# Fitting a minibinder to the hydrophobic face of an SRPBCC protein

This site poses the problem of covering a greasy surface that has charged residues along its edges. Leucine, valine, methionine and phenylalanine side chains lie close to arginines and an aspartate, so a binder has to bury nonpolar surface while accommodating polar neighbours. The target was an SRPBCC family protein from an Actinomycetes bacterium, and the binder was a helical miniprotein of 82 residues. All structures and binding changes described here were calculated, and none was measured.

Target sequence: MLEGERTVTIPAAAADVWAVIGDLAGYPAWHPFFAAVEVVVRDPQGRVSQARCEHPTPAGALRTELRLAYEEHTSLEVTRSAGDMKAMAASFLLHPVGDGTAVTHRIRVDPGMRLGLLLRGPVEERVRERILTGALDGLAAHLRARG

Starting binder: GEDEDFEELRSGIKAVVMYLAQDNYGDLDDELLRAELNFYKKILAWYEENPEPFDSEFDRNMVRWLKRAIRTIEEELERRRR

In silico complex, binder last:
């Protein structure tokens, strides 16, 4: 199991950050690892609770079904329920800090036993870094363009 | 069974390759380049030793990409030796 966590402070109000993080259908515009999102289920508040997603790779798109759990303006948890990327999970946790927002991103990816052993060392660290910086850098850039 | 083992390998490759598909090998130090080269060569060997379970369009595209990535990294390491 490959796991990672990173916190950055974004110079945007928590409500503005939440408007981006909480809108999975908008992820292809900023999140480097989302190519397309099809909403499957919305909760009673109209928020996406289940979606079919496409993720870009050089070998072709991966396809997942994701479930979303919200704590309004505070956290989003995303888990894979079907498709590619077994046991994939991610979360965002928001904490207001002055005029900005600290965003903690956590990730979990399951490469499986055999590939996991091969990954150990510098390659694993590169993968962790790419996952965490890809999402957080994309988020920060998207919010700068809107602000 | 054996089919489950190959599917687990494919799932793991899918989970990782999206994040490694950056193309600026010139910025990586020799240690990371060699580690990535070894990683890709091992994956390619798995595909070549097991052609029947790895015959999907994804697998064929992955083999093509791996061969190009390996060639690119080997050329960069050779350039550094000159």

Each candidate was built on, and compared with, the best design so far, called the template.

## Helix contacts and the charged rim

Changing binder Lys14 to Arg was predicted to be neutral. Lysine in helix 1 had rested against target Leu62 and formed a salt bridge with Asp84, and arginine did the same. Either long, positive side chain apparently suited the spot, and the starting design remained the template.

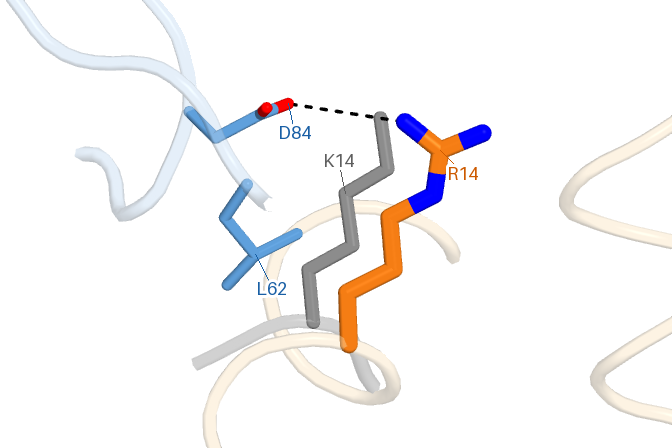
Lys14 to Arg beside target Leu62 and Asp84, with the old side chain in gray, the new one in orange and target residues in blue. Only one of the repeated predictions is pictured each time, with dashes for its possible hydrogen bonds; a bond that most other predictions lack is treated as absent in the text.

Ala35 to Trp, in binder helix 2, gave a poorer predicted binder. Alanine already touched target Pro122, and the much larger indole found no additional partner. The position may leave little room for bulk, although the contacts alone did not establish that.

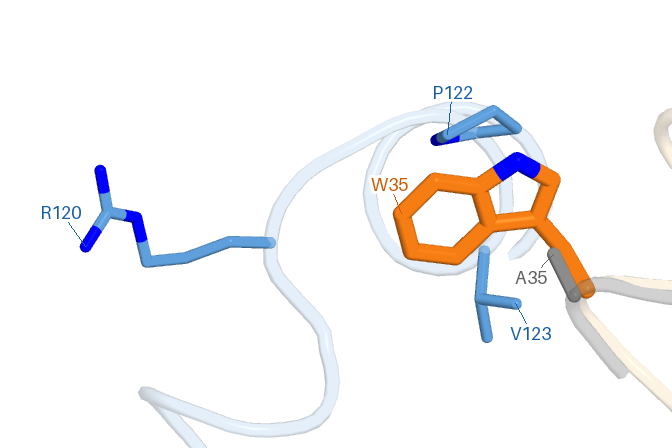
Ala35 to Trp near target Arg120, Pro122 and Val123.

Binder Gln22 to Arg together with Ile43 to Leu left computed binding about level. In the loop after helix 1, glutamine had only grazed target Arg126 and Arg130, and arginine brought a like charge near both. In helix 2, Leu43 loosened the contact that isoleucine had made with target Leu115, while binder Ile13 picked that residue up.

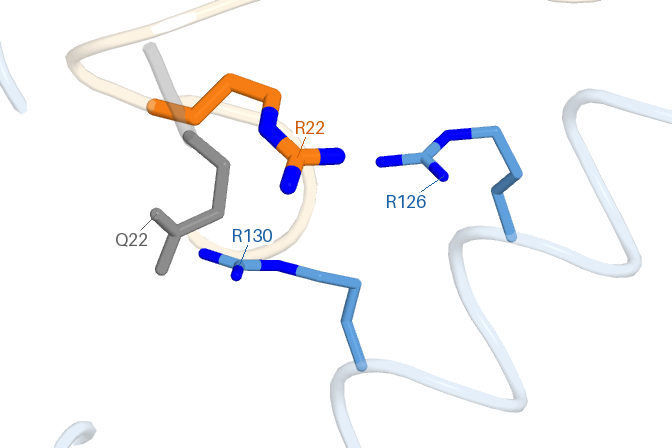
Gln22 to Arg near target Arg126 and Arg130.

Ser11 to Glu, in binder helix 1, was expected to neither help nor hurt. Serine had lain at the fringe of target Met85 and Lys86, whereas glutamate put negative charge near target Asp84. Binder Tyr19 also lost its backbone hydrogen bond to target Arg130, with no evident net cost.

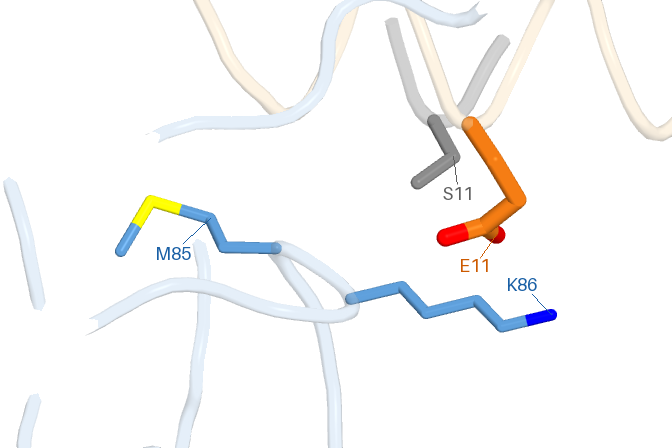
Ser11 to Glu beside target Met85 and Lys86.

On its own, binder Gln22 to Arg was also predicted to be neutral. The new arginine again approached target Arg126 and Arg130. Flexible side chains at an edge can turn toward water, which may have softened the repulsion.

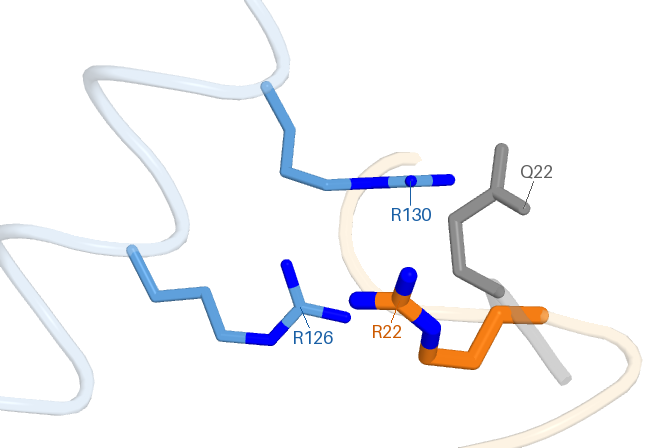
The single change Gln22 to Arg, with target Arg126 and Arg130.

Pairing binder Ile13 to Ala with Val16 to Ile made little difference to computed binding. Position 13 of helix 1 only brushed target Leu115 with either side chain. Valine at 16 had touched target Leu115 and Leu119, and isoleucine touched Leu119 and Val127, exchanging one nonpolar partner for another. The template was still the starting design.

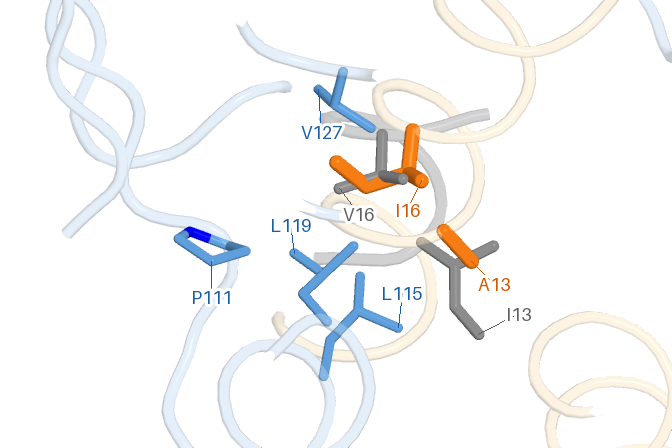
Val16 to Ile and Ile13 to Ala among target Pro111, Leu115, Leu119 and Val127.

## The middle of helix 1 and its neighbours in helix 2

Binder Ala15 to Phe was predicted to be beneficial. Alanine had hardly reached target Met85, Val109 and Asp110, but the phenyl ring settled against Met85, Val109 and Ile131. It probably filled a hydrophobic hollow that a methyl group had left mostly empty. Nearby, binder Tyr19 gained contact with target Arg130, and binder Gln22 met target Phe33 and made a backbone hydrogen bond to Arg130. This candidate became the template.

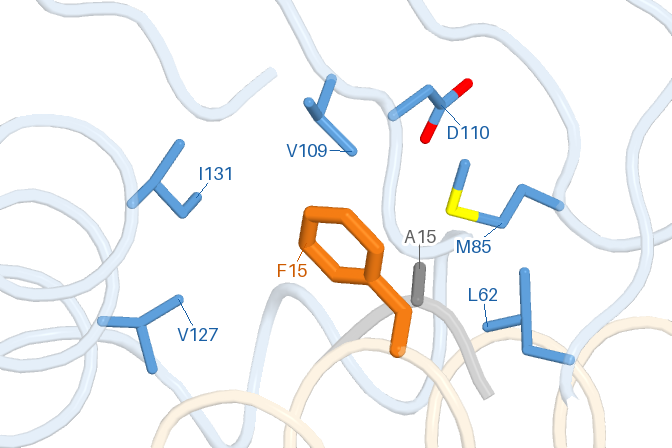
Ala15 to Phe amid target Leu62, Met85, Val109, Asp110, Val127 and Ile131.

With binder Tyr19 to Gln and Phe39 to Lys, computed binding went down sharply. Tyrosine had touched target Phe33, Val127, Arg130 and Ile131. Glutamine kept the backbone hydrogen bond but lost the close fit against Phe33 and Arg130. In helix 2, Phe39 had covered target Leu115, Leu118, Leu119 and Val123, whereas lysine gave up Leu115 and Leu119 and hydrogen-bonded to the Leu118 backbone. Replacing aromatic rings with polar groups on nonpolar surfaces was the likely cause, though the loss could not be divided between the changes.

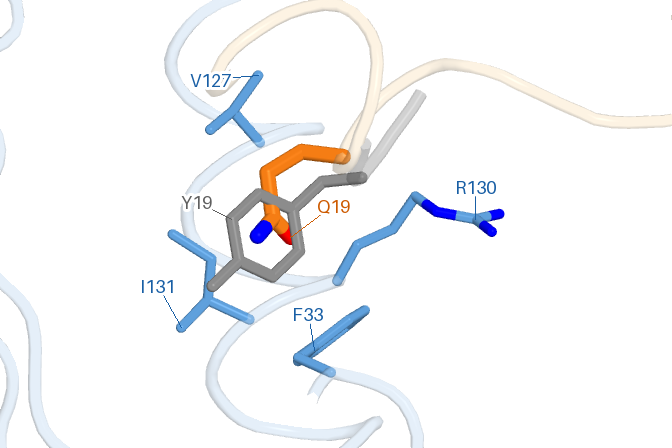
Tyr19 to Gln beside target Phe33, Val127, Arg130 and Ile131.

The candidate carrying binder Phe15 to Lys and Ala21 to Leu was expected to be a much weaker binder. Lysine still lay along target Met85 and Val109, lost Ile131, and hydrogen-bonded to the backbones of Lys86 and Asp110. Those bonds may not have repaid the cost of drawing a charge out of water into a greasy hollow. Leu21 in the loop touched target Pro58 just as alanine had, but its bulk could also have contributed.

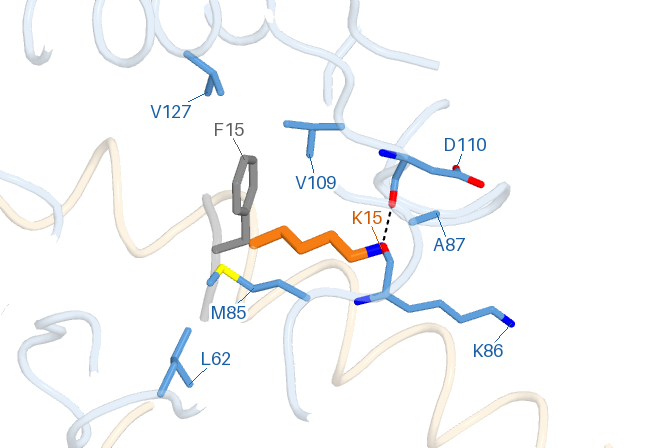
Phe15 to Lys among target Leu62, Met85, Lys86, Ala87, Val109, Asp110 and Val127.

Binder Phe15 to Met combined with Glu36 to Phe came out neutral in the prediction. Methionine kept target Met85 and Val109 and traded Ile131 for Pro111. In helix 2, Phe36 lay against target Val123 and Arg126, which glutamate had only skimmed in this template. A flexible nonpolar side chain may therefore serve at 15, unless the new ring masked a loss. The template kept Phe15 and Glu36.

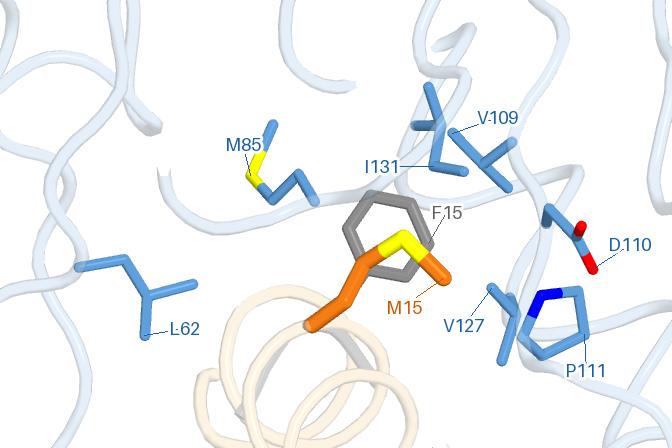
Phe15 to Met among target Leu62, Met85, Val109, Asp110, Pro111, Val127 and Ile131.

Reversing a binder charge with Lys14 to Glu was predicted to be deleterious. Glutamate still touched target Leu62, but the salt bridge to Asp84 disappeared, and binder Phe15 slipped away from target Ile131. Since arginine had been tolerated earlier, the likeliest reading was that this position benefits from a positive charge facing Asp84.

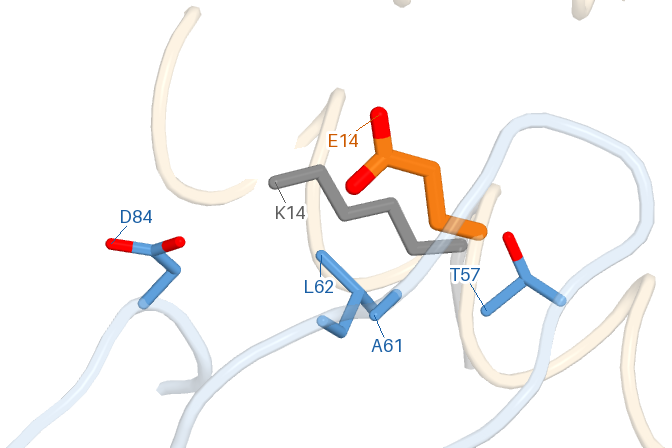
Lys14 to Glu near target Thr57, Ala61, Leu62 and Asp84.

Computed binding went up with binder Val16 to Ala and Glu36 to Ile. Alanine gave up valine's close contacts with target Leu115 and Leu119, and isoleucine only grazed Val123, so neither new side chain directly explained the gain. Elsewhere, binder Phe15 reached target Leu2 and Val127 and binder Leu20 reached Val123, although Gln22 lost its contacts with Phe33 and Arg130, and binder Asp23 lost a salt bridge to target Arg126. The helices may have seated differently, letting existing hydrophobic residues fit better. Neither change was tested alone, and both entered the template.

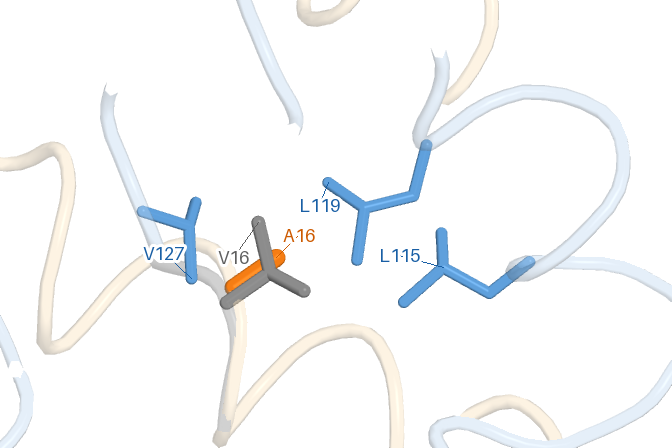
Val16 to Ala near target Leu115, Leu119 and Val127.

## The loop and the start of helix 1

Asn24 to Glu, in the binder loop, was expected to have no real effect on binding. Neither side chain made a lasting contact with the target, so the added charge presumably stayed in solvent.

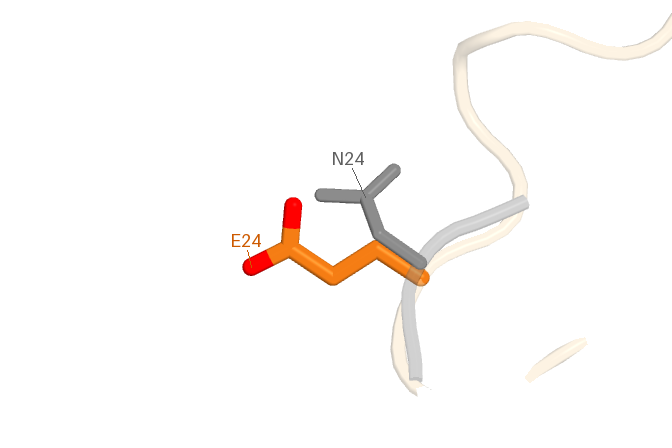
Asn24 to Glu, with no target residue near enough to be drawn.

Binder Asp5 to Glu alongside Asn24 to Glu gave an equally good predicted binder. Aspartate near the start of helix 1 had no stable partner, while the longer glutamate reached target Arg114 and formed a salt bridge. Position 24 again stayed clear of the target.

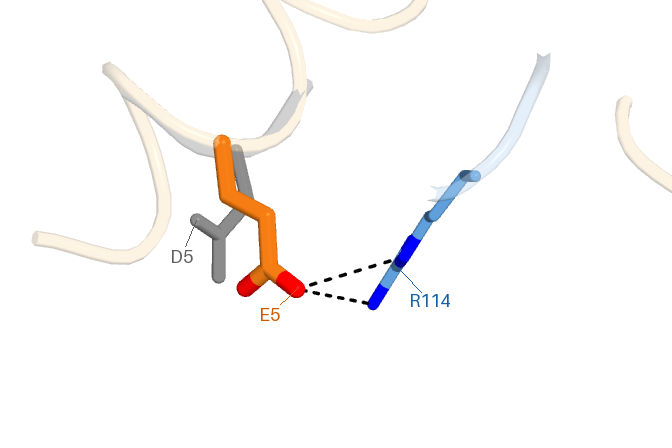
Asp5 to Glu from the paired change, beside target Arg114.

Taken alone, binder Asp5 to Glu likewise left computed binding essentially unchanged. The salt bridge to target Arg114 appeared again. An exposed ion pair competes with water and restrains flexible side chains, which may explain why it added so little. Neither glutamate was carried forward.

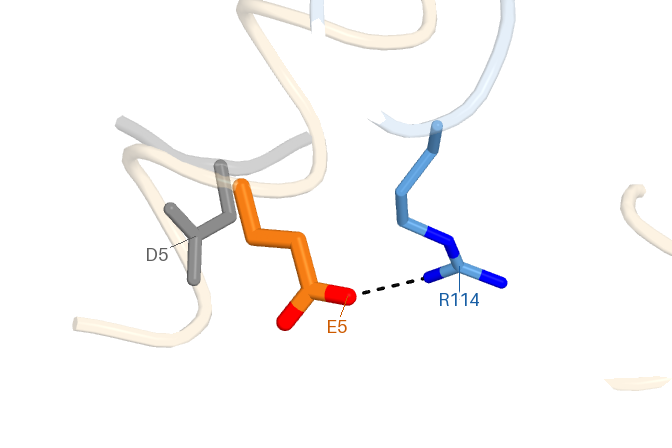
The single change Asp5 to Glu, with target Arg114.

## The patch around target Phe33

Binder Met18 to Trp with Tyr19 to Leu, at the end of helix 1, was expected to hurt binding severely. Tryptophan kept methionine's contacts with target Phe33, His55, Pro56 and Thr57 and added a hydrogen bond to the Pro56 backbone. Leucine retained all of tyrosine's partners. Binder Phe15 lost target Leu2, and binder Ala21 lost a backbone hydrogen bond to target Arg130, but the contacts did little to explain so large a drop. A poorer shape match at either position was possible, and the candidate was not kept.

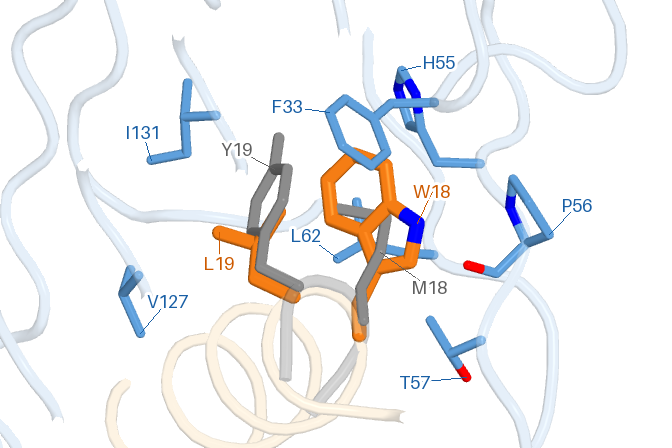
Met18 to Trp and Tyr19 to Leu near target Phe33, His55, Pro56, Thr57, Leu62, Val127 and Ile131.

## The overall design and what this target wants

The best design carried Ala15 to Phe, Val16 to Ala and Glu36 to Ile. It was a better predicted binder than the starting design, and its interface was modelled with confidence.

Final binder: GEDEDFEELRSGIKFAVMYLAQDNYGDLDDELLRAILNFYKKILAWYEENPEPFDSEFDRNMVRWLKRAIRTIEEELERRRR

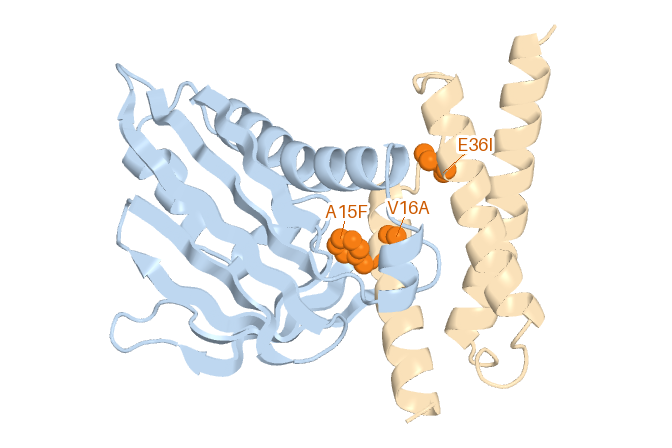
The final complex, with the target in pale blue, the binder in pale orange and the side chains that differ from the start as orange spheres.

The predictions favored a large nonpolar side chain at binder position 15, with phenylalanine the best supported, in the hollow lined by target Met85, Val109, Val127 and Ile131. They favored lysine or arginine at 14, facing target Asp84. They also supported keeping binder Met18 and Tyr19 against target Phe33, and Phe39 over the target's Leu115, Leu118 and Leu119, though these were only changed in pairs. Alanine at 16 and isoleucine at 36 were favored as a combination. Binder helix 3 covered target Pro58 and Ala59 but was never varied.

The predictions argued against an acid at 14, tryptophan at 35, and the combinations that put polar or charged groups at 15, 19 and 39 or reshaped 18 and 19 together. Added charges at 5, 11, 22 and 24, or a longer reach for an existing one, made little computed difference. Overall, the predictions favored well-fitted hydrophobic contact, supported by the salt bridge to target Asp84, over extra polar contacts at the rim.